Researcher: The target is a C40 family peptidase from Limnobacter: MTYWAIQYLNKPWVSGGVGPDAFDCWGFVRYIKRHHEGVELPVIAVDGNDPRAVLKAFRQHPELQRYEVLEKNPQPGDVVLMKHSKHPTHCGVWIDADGGGVLHCAQGSGVVFQTLHSLKATGWAGVLFYRLKPEFQKA

The starting nanobody, numbered sequentially along its chain: EVKLVESGGGLVQPGGSLRLSCAASGSTSGLIIMGWYRQTPGKQRDLVADILSSGVPGYGDSVKGRFTISRDNTKNTVYLQMNSLKPEDTAVYYCYGRKRNRLPYWGQGTQVTVSS

Folding the sequences together gives this model.
């Protein structure tokens, strides 16, 4: 488990939460990418902060051209989109804790860490990894 | 090791202005974000403002439109221009900085008091 991630565990979920005290799923991902990686992911304003609509808008955003999309071999910092069926409805950040997993903020649980095995066991049928292309990475 | 030193705090009347500075020294390479939190006695620290090394700022809701953060990467210094100050802005203001996947570095704090 990476030491820095512990500070976020159990922070509560609230709709539209952008941190630092409470988050929703996209607000948490944006917060982590900004504060730990210096990457500004887009603010997405959609009806009711519906995660499905937010993630659809992210996947259509012009900044996505800076990202590659992968189904395997995640790396720390990857934005992880998670789905029960066809469309992503949840998101997190891949971290290199305990062999790797997703740090994410879920309704009802708050910020938690889950391995891919645990995500599958809780009903997440698929994941996609969004990684900033090397030419856009900064030190 | 990074050392953060704040300056510019003090006593000011409501409606007044202050400019805070925070200089980083030591191994400052890799400070991807710098900024300010504030704390009143008995309460948690609240984000005031932060700024990425790329220059992208972020603000807490209570200070948007009144405070402006800026950063000079050549001096490893972050500035907070605080306008239209209110009594509720009274707090100890802590500079912070963070490298990738590290705990933040904190300054010792500077008192800002807004009082008639």
């Amino acid at each position: 488990m990476t030491y820095w991630a512990i500070q976020y565990l159990n922070k509560p979920w609230v709709s539209g939460g952008v941190g630092p005290d409470a988050f929703d799923c996209w607000g948490f991902v944006r917060y982590i990418k900004r504060h730990h990686e210096g990457v500004e992911l887009p603010v997405i304003a959609v009806d009711g902060n519906d995660p499905r609509a937010v993630l659809k808008a992210f996947r259509q955003h012009p900044e996505l051209q800076r990202y590659e999309v992968l189904e395997k071999n995640p790396q720390p910092g990857d934005v992880v989109l998670m789905k029960h069926s066809k469309h992503p409805t949840h998101c997190g950040v891949w971290i290199d804790a305990d062999g790797g997993g997703v740090l994410h903020c879920a309704q009802g649980s708050g910020v938690v860490f889950q391995t891919l095995h645990s995500l599958k066991a809780t009903g997440w049928a698929g994941v996609l990894f969004y990684r900033l292309k090397p030419e856009f990475q900064k030190a | 090791e990074v050392k953060l030193v704040e300056s510019g705090g003090g006593l000011v009347q409501p409606g007044g202005s202050l400019r805070l500075s925070c200089a980083a020294s030591g191994s400052t390479s890799g400070l991807i974000i710098m900024g300010w939190y504030r704390q009143t006695p008995g309460k948690q620290r609240d984000l005031v403002a932060d700024i990425l090394s790329s220059g992208v700022p972020g603000y807490g809701d209570s200070v948007k439109g009144r405070f402006t953060i800026s950063r000079d990467n050549t001096k490893n210094t972050v500035y907070l221009q605080m306008n239209s100050l209110k009594p509720e802005d009274t707090a100890v203001y802590y500079c912070y900085g963070r490298k990738r996947n590290r705990l933040p570095y904190w300054g010792q704090g500077t008192q800002v008091t807004v009082s008639s």

Modeller: All structures and binding effects here are computed predictions, not experimental findings.

Researcher: The first round gives the nanobody tyrosine in place of Ile33 in CDR1 and isoleucine in place of Tyr96 in CDR3. What happens?

Modeller: Predicted binding is much weaker. In the starting design, Ile33 rests against the target's helical Arg34 and His35, while Tyr96 grazes that histidine. The variant has no reliable binding pose, so its contacts cannot explain the loss. The start remains the incumbent, the best design so far.

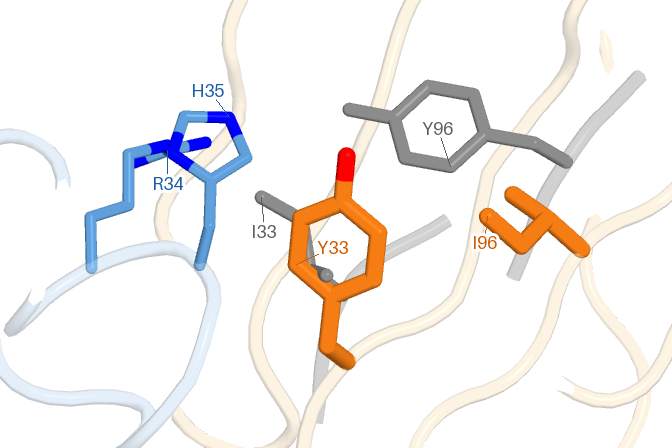
Tyrosine in place of Ile33 and isoleucine in place of Tyr96, with old side chains gray, new ones orange and target Arg34 and His35 blue. Dashes in these pictures mark polar contacts in a single prediction; the text goes by what most predictions agree on, which may be fewer bonds.

Researcher: What about tyrosine in place of Ile33, alanine in place of Gly58 in CDR2 and serine in place of Arg102 in CDR3?

Modeller: This is predicted to bind far worse, and the incumbent stays. Gly58 only brushes target Arg34, as Arg102 does target Trp4 and His36. With no dependable pose afterwards, the three swaps cannot be separated.

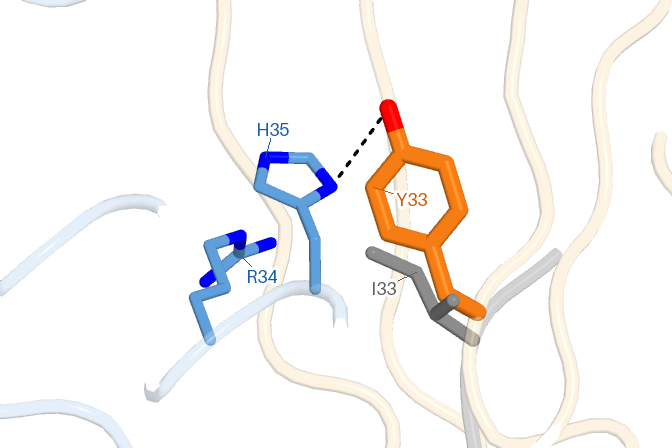
Tyrosine in place of Ile33, with target Arg34 and His35.

Researcher: And tyrosine in place of Ile33, plus arginine in place of Asn101 and serine in place of Pro104, both in CDR3?

Modeller: The combination is predicted to be strongly deleterious and is dropped. Asn101 lies against target Trp4, and Pro104 has no lasting target contact. Where their replacements sit is uncertain.

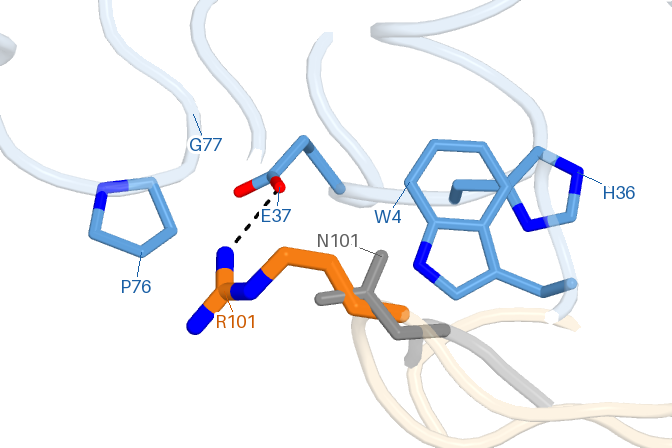
Arginine in place of Asn101, with target Trp4, His36, Glu37 and Pro76.

Researcher: Within CDR3, what comes of tyrosine in place of Arg98 and threonine in place of Leu103?

Modeller: Predicted binding is far weaker than the incumbent's. Arg98 leans on target His35 and His36, and Leu103 on target Tyr3. Threonine offers an aromatic ring less hydrophobic surface, which may matter, but no trustworthy pose emerges to check that.

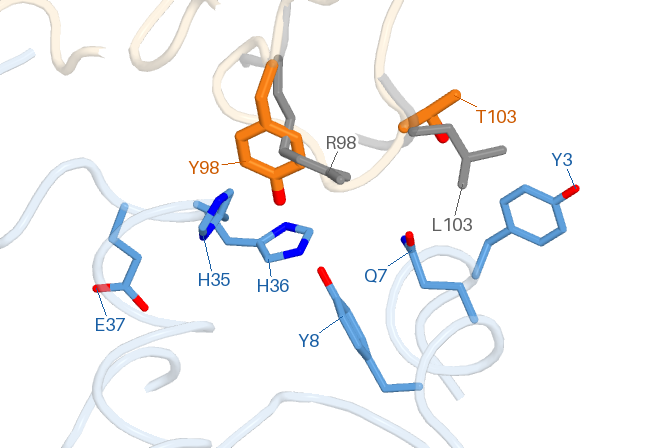
Tyrosine in place of Arg98 and threonine in place of Leu103, laid onto the earlier design's pose, with target Tyr3, His35 and His36.

Researcher: Suppose we pair tyrosine in place of Ile33 with asparagine in place of Arg98.

Modeller: That pair is predicted to bind much worse, so neither is kept. Both original residues touch target His35. Changing them together may unsettle that patch, though the variant's placement is too uncertain to tell.

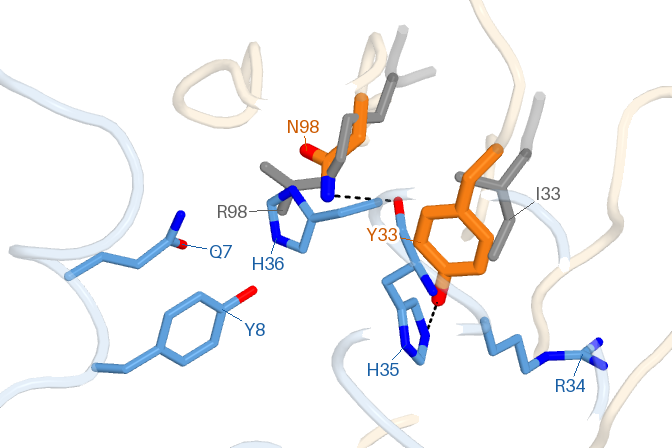
Asparagine in place of Arg98 and tyrosine in place of Ile33, with target Arg34, His35 and His36.

Researcher: How about just tyrosine in place of Ile33 and arginine in place of Asn101?

Modeller: Predicted binding is again much weaker, without a credible pose. This is the third round with the nanobody's Pro104 retained, so that loss does not require the serine. The incumbent stands.

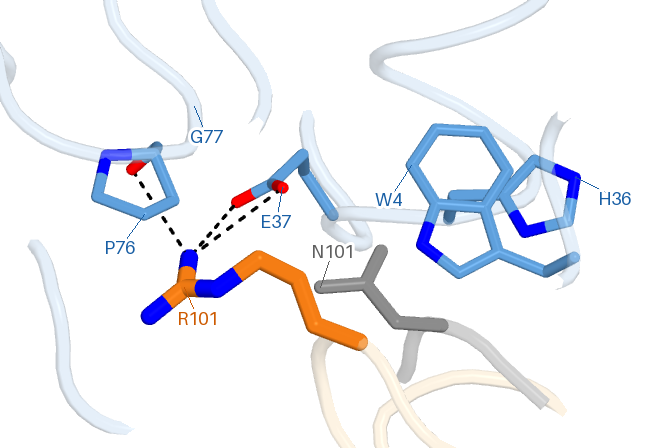
Arginine in place of Asn101, with target Trp4, His36, Glu37 and Pro76.

Researcher: What do leucine in place of Arg100 and proline in place of Leu103 do to CDR3?

Modeller: They are predicted to be highly deleterious and are discarded. Arg100 forms a salt bridge with target Glu37, which leucine cannot make, and proline restricts the backbone where Leu103 meets target Tyr3. Either could matter, but the pose is unresolved.

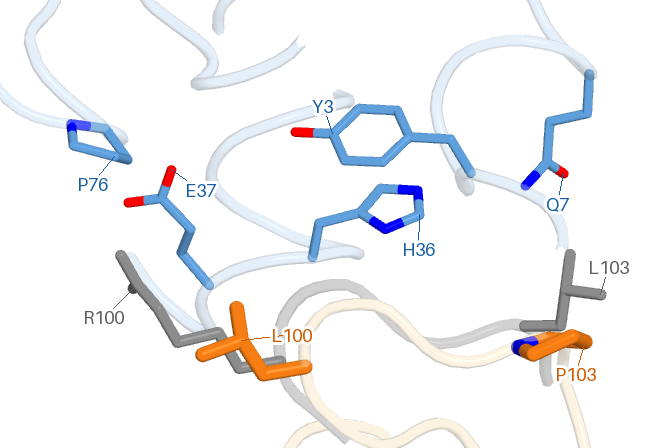
Leucine in place of Arg100 and proline in place of Leu103, with target Tyr3 and Glu37.

Researcher: And isoleucine in place of Arg102, with threonine in place of Leu103?

Modeller: The nanobody is predicted to bind far worse, with no settled pose, leaving the incumbent unchanged. All three variants replacing its Leu103 fare badly, suggesting that this hydrophobic contact matters, although each carries a second swap.

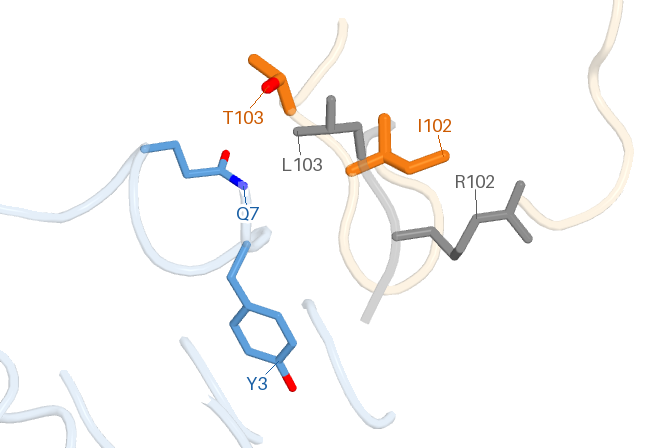
Isoleucine in place of Arg102 and threonine in place of Leu103, with target Tyr3 and Gln7.

Researcher: What follows from arginine in place of Tyr96 and threonine in place of Asn101?

Modeller: Predicted binding is weaker, so the incumbent holds. Arg96 still just grazes target His35, and Thr101 still meets target Trp4. However, the nanobody's Asp50 in CDR2 loses hydrogen bonds to target Arg34 and His35, so the cost may arise away from the swaps.

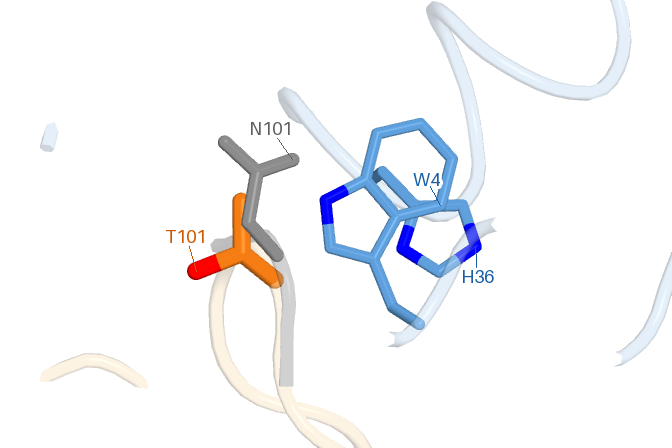
Threonine in place of Asn101, with target Trp4 and His36.

Researcher: Take threonine in place of Ile33 and glutamate in place of Gly58.

Modeller: These are predicted to be deleterious and are not retained. Glu58 gains salt bridges to target Arg30 and Arg34, but also approaches the like-charged target Glu40. The smaller Thr33 hardly reaches target Arg34 and His35. Repulsion and lost packing may outweigh the new ion pairs.

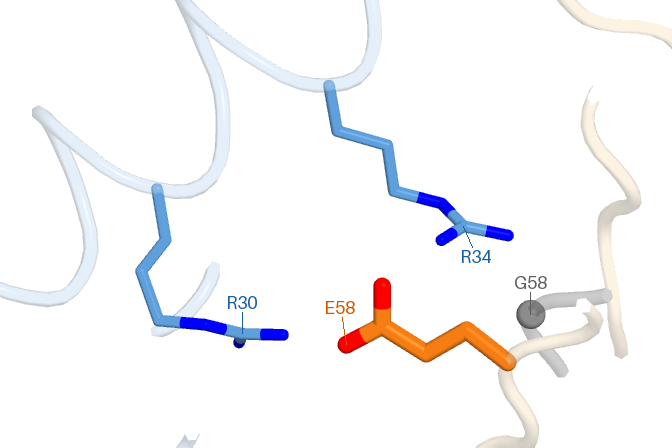
Glutamate in place of Gly58, with target Arg30 and Arg34.

Researcher: What about asparagine in place of Arg98 together with arginine in place of Asn101?

Modeller: Predicted binding is stronger, and this becomes the incumbent. Where Arg98 simply packed, Asn98 hydrogen-bonds to target His36 and the backbone of target His35. Arg101 keeps the contact with target Trp4, forms a salt bridge with target Glu37, and hydrogen-bonds to the backbones of target His36 and Pro76. The nanobody's Leu103 also gains target Thr2 and Trp4. A short polar residue seems to suit the histidines, while a long cation reaches the acid. Both swaps appeared in losing variants with Tyr33, so context evidently matters.

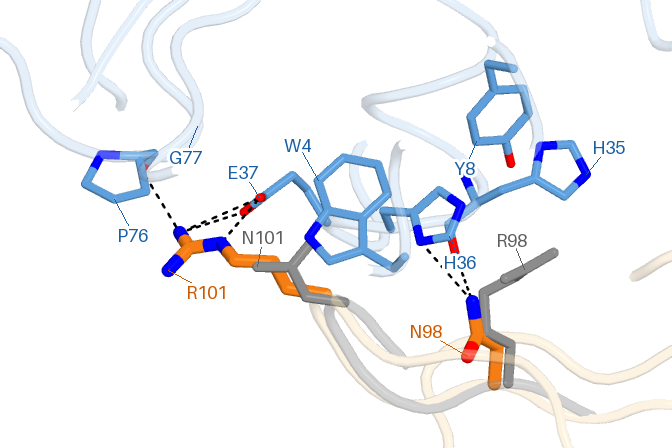
Arginine in place of Asn101 and asparagine in place of Arg98, with target Trp4, His35, His36, Glu37 and Pro76.

Researcher: From there, what of leucine in place of Ile32 in CDR1, serine in place of Arg102 and serine in place of Pro104?

Modeller: The trio is predicted to be beneficial and is carried forward. Leu32 covers target His36, Glu37 and Gly38, as isoleucine did. Positions 102 and 104, previously marginal contacts, now both hydrogen-bond to target Gln7. Unlike proline, Ser104 has a backbone NH and a hydroxyl to offer that amide.

In the nanobody's framework, Tyr37 gains contact with target Pro20 and Gln44 with target Asp21, while Asp46 no longer sits near that like charge. Hydrogen bonds from Tyr37 to target Tyr31 and Asp50 to target Arg34 disappear. No single swap can claim the gain.

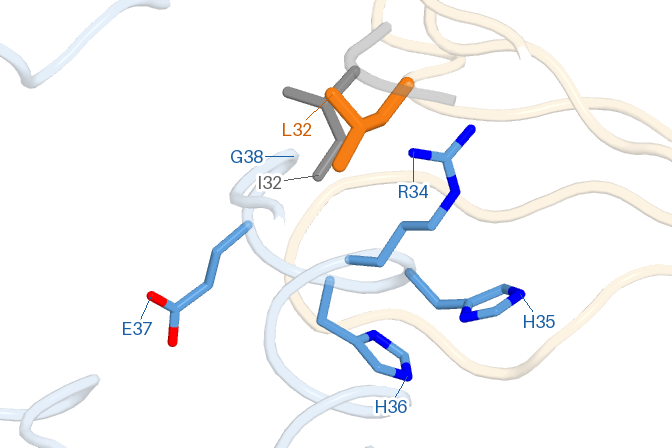
Leucine in place of Ile32, with target His36, Glu37 and Gly38.

Researcher: On this incumbent, how do tyrosine in place of Ile33 and serine in place of Val56 in CDR2 fare?

Modeller: The variant is predicted to bind worse and is set aside. Tyr33 preserves the packing against target Arg34 and His35 and adds a hydrogen bond to His35. Ser56 keeps valine's backbone bond to Arg34. The nanobody's Asn98 loses its bond to target His36, but these contacts do not clearly explain the decline.

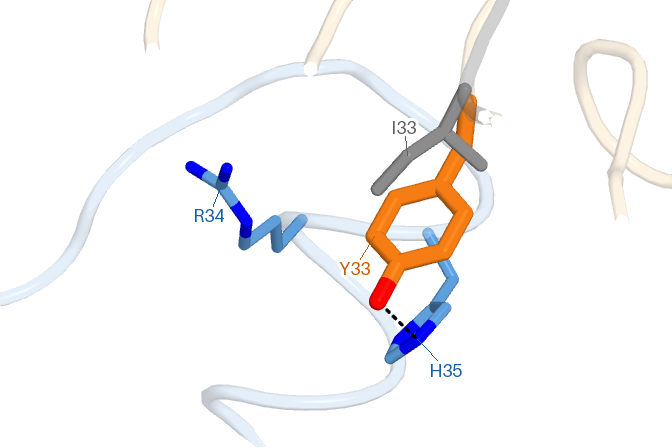
Tyrosine in place of Ile33, with target Arg34 and His35.

Researcher: And tyrosine in place of Ile33 with isoleucine in place of Tyr96?

Modeller: Predicted binding is stronger, making this the incumbent. Here Tyr96 had packed against and hydrogen-bonded to target His35. Ile96 only skims that residue and target Tyr31, while Tyr33 supplies a bond to His35. Perhaps one tyrosine fits beside the histidine better than two. The nanobody's Asn98 and Arg101 lose bonds to target His36, so Asn98's loss alone cannot explain the previous round. The same swaps fared badly on the starting design, so their value depends on the surrounding sequence.

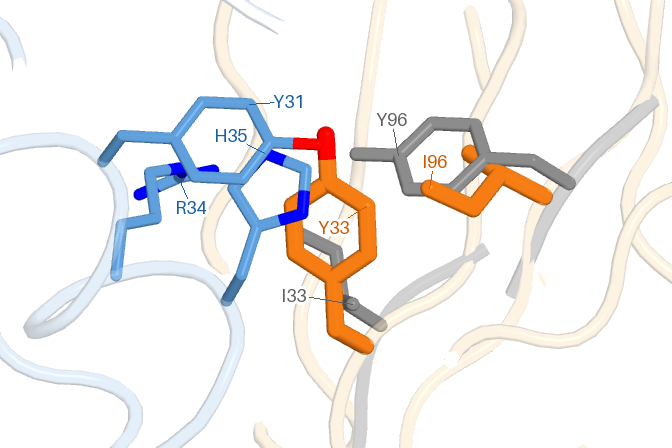
Tyrosine in place of Ile33 and isoleucine in place of Tyr96, with target Tyr31, Arg34 and His35.

Researcher: What about tyrosine in place of Arg100 and phenylalanine in place of Arg101?

Modeller: Predicted binding is much weaker, and the incumbent stays. Both rings touch target Glu37, but Arg100's hydrogen bond to its backbone is gone, as are Arg101's salt bridge to it and bond to target Pro76. The nanobody's Leu32 also loses target His36 and Gly38. Aromatic packing seems a poor substitute for those polar contacts.

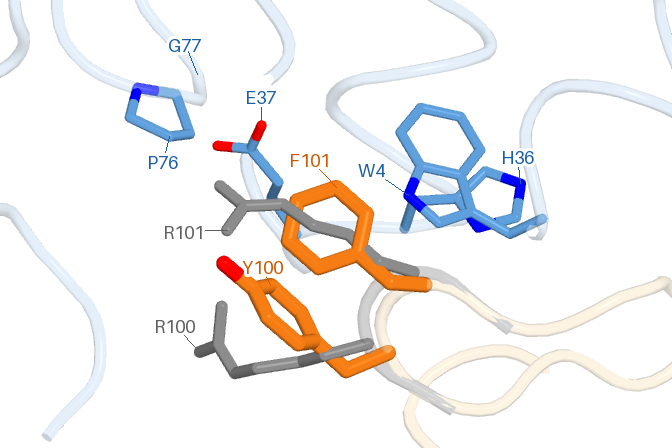
Phenylalanine in place of Arg101 and tyrosine in place of Arg100, with target Trp4, His36, Glu37 and Pro76.

Researcher: Which design is best overall?

Modeller: The one combining rounds eleven, twelve and fourteen, predicted to bind far better than the start, with a confidently modelled interface: EVKLVESGGGLVQPGGSLRLSCAASGSTSGLLYMGWYRQTPGKQRDLVADILSSGVPGYGDSVKGRFTISRDNTKNTVYLQMNSLKPEDTAVYYCIGNKRRSLSYWGQGTQVTVSS

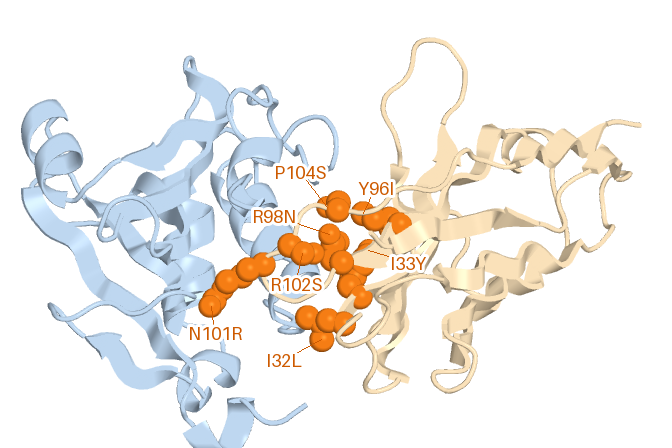
The whole final complex, target pale blue and nanobody pale orange, with side chains that differ from the start as orange spheres.

Researcher: What does this target want from a binder?

Modeller: The predictions favor gripping its helical stretch from Arg34 to Glu37. On the nanobody, that means hydrophobic Leu32 and Leu52, acidic Asp50 against target Arg34, and Tyr33, Tyr37 and Asn98 hydrogen-bonding to target His35. Arginines at 100 and 101 suit target Glu37. Near the target's N-terminus, they favor hydrophobic Leu103 against Trp4, flanked by serines bonding to Gln7. Framework Arg45 adds a salt bridge to target Asp21.

They argue against replacing both of those CDR3 arginines with aromatics, giving up Leu103, or combining a smaller residue at nanobody position 33 with an acid at 58. Tyr33 is favored only alongside Ile96 in the remodelled CDR3. Since every swap comes with others, these preferences hold best as combinations.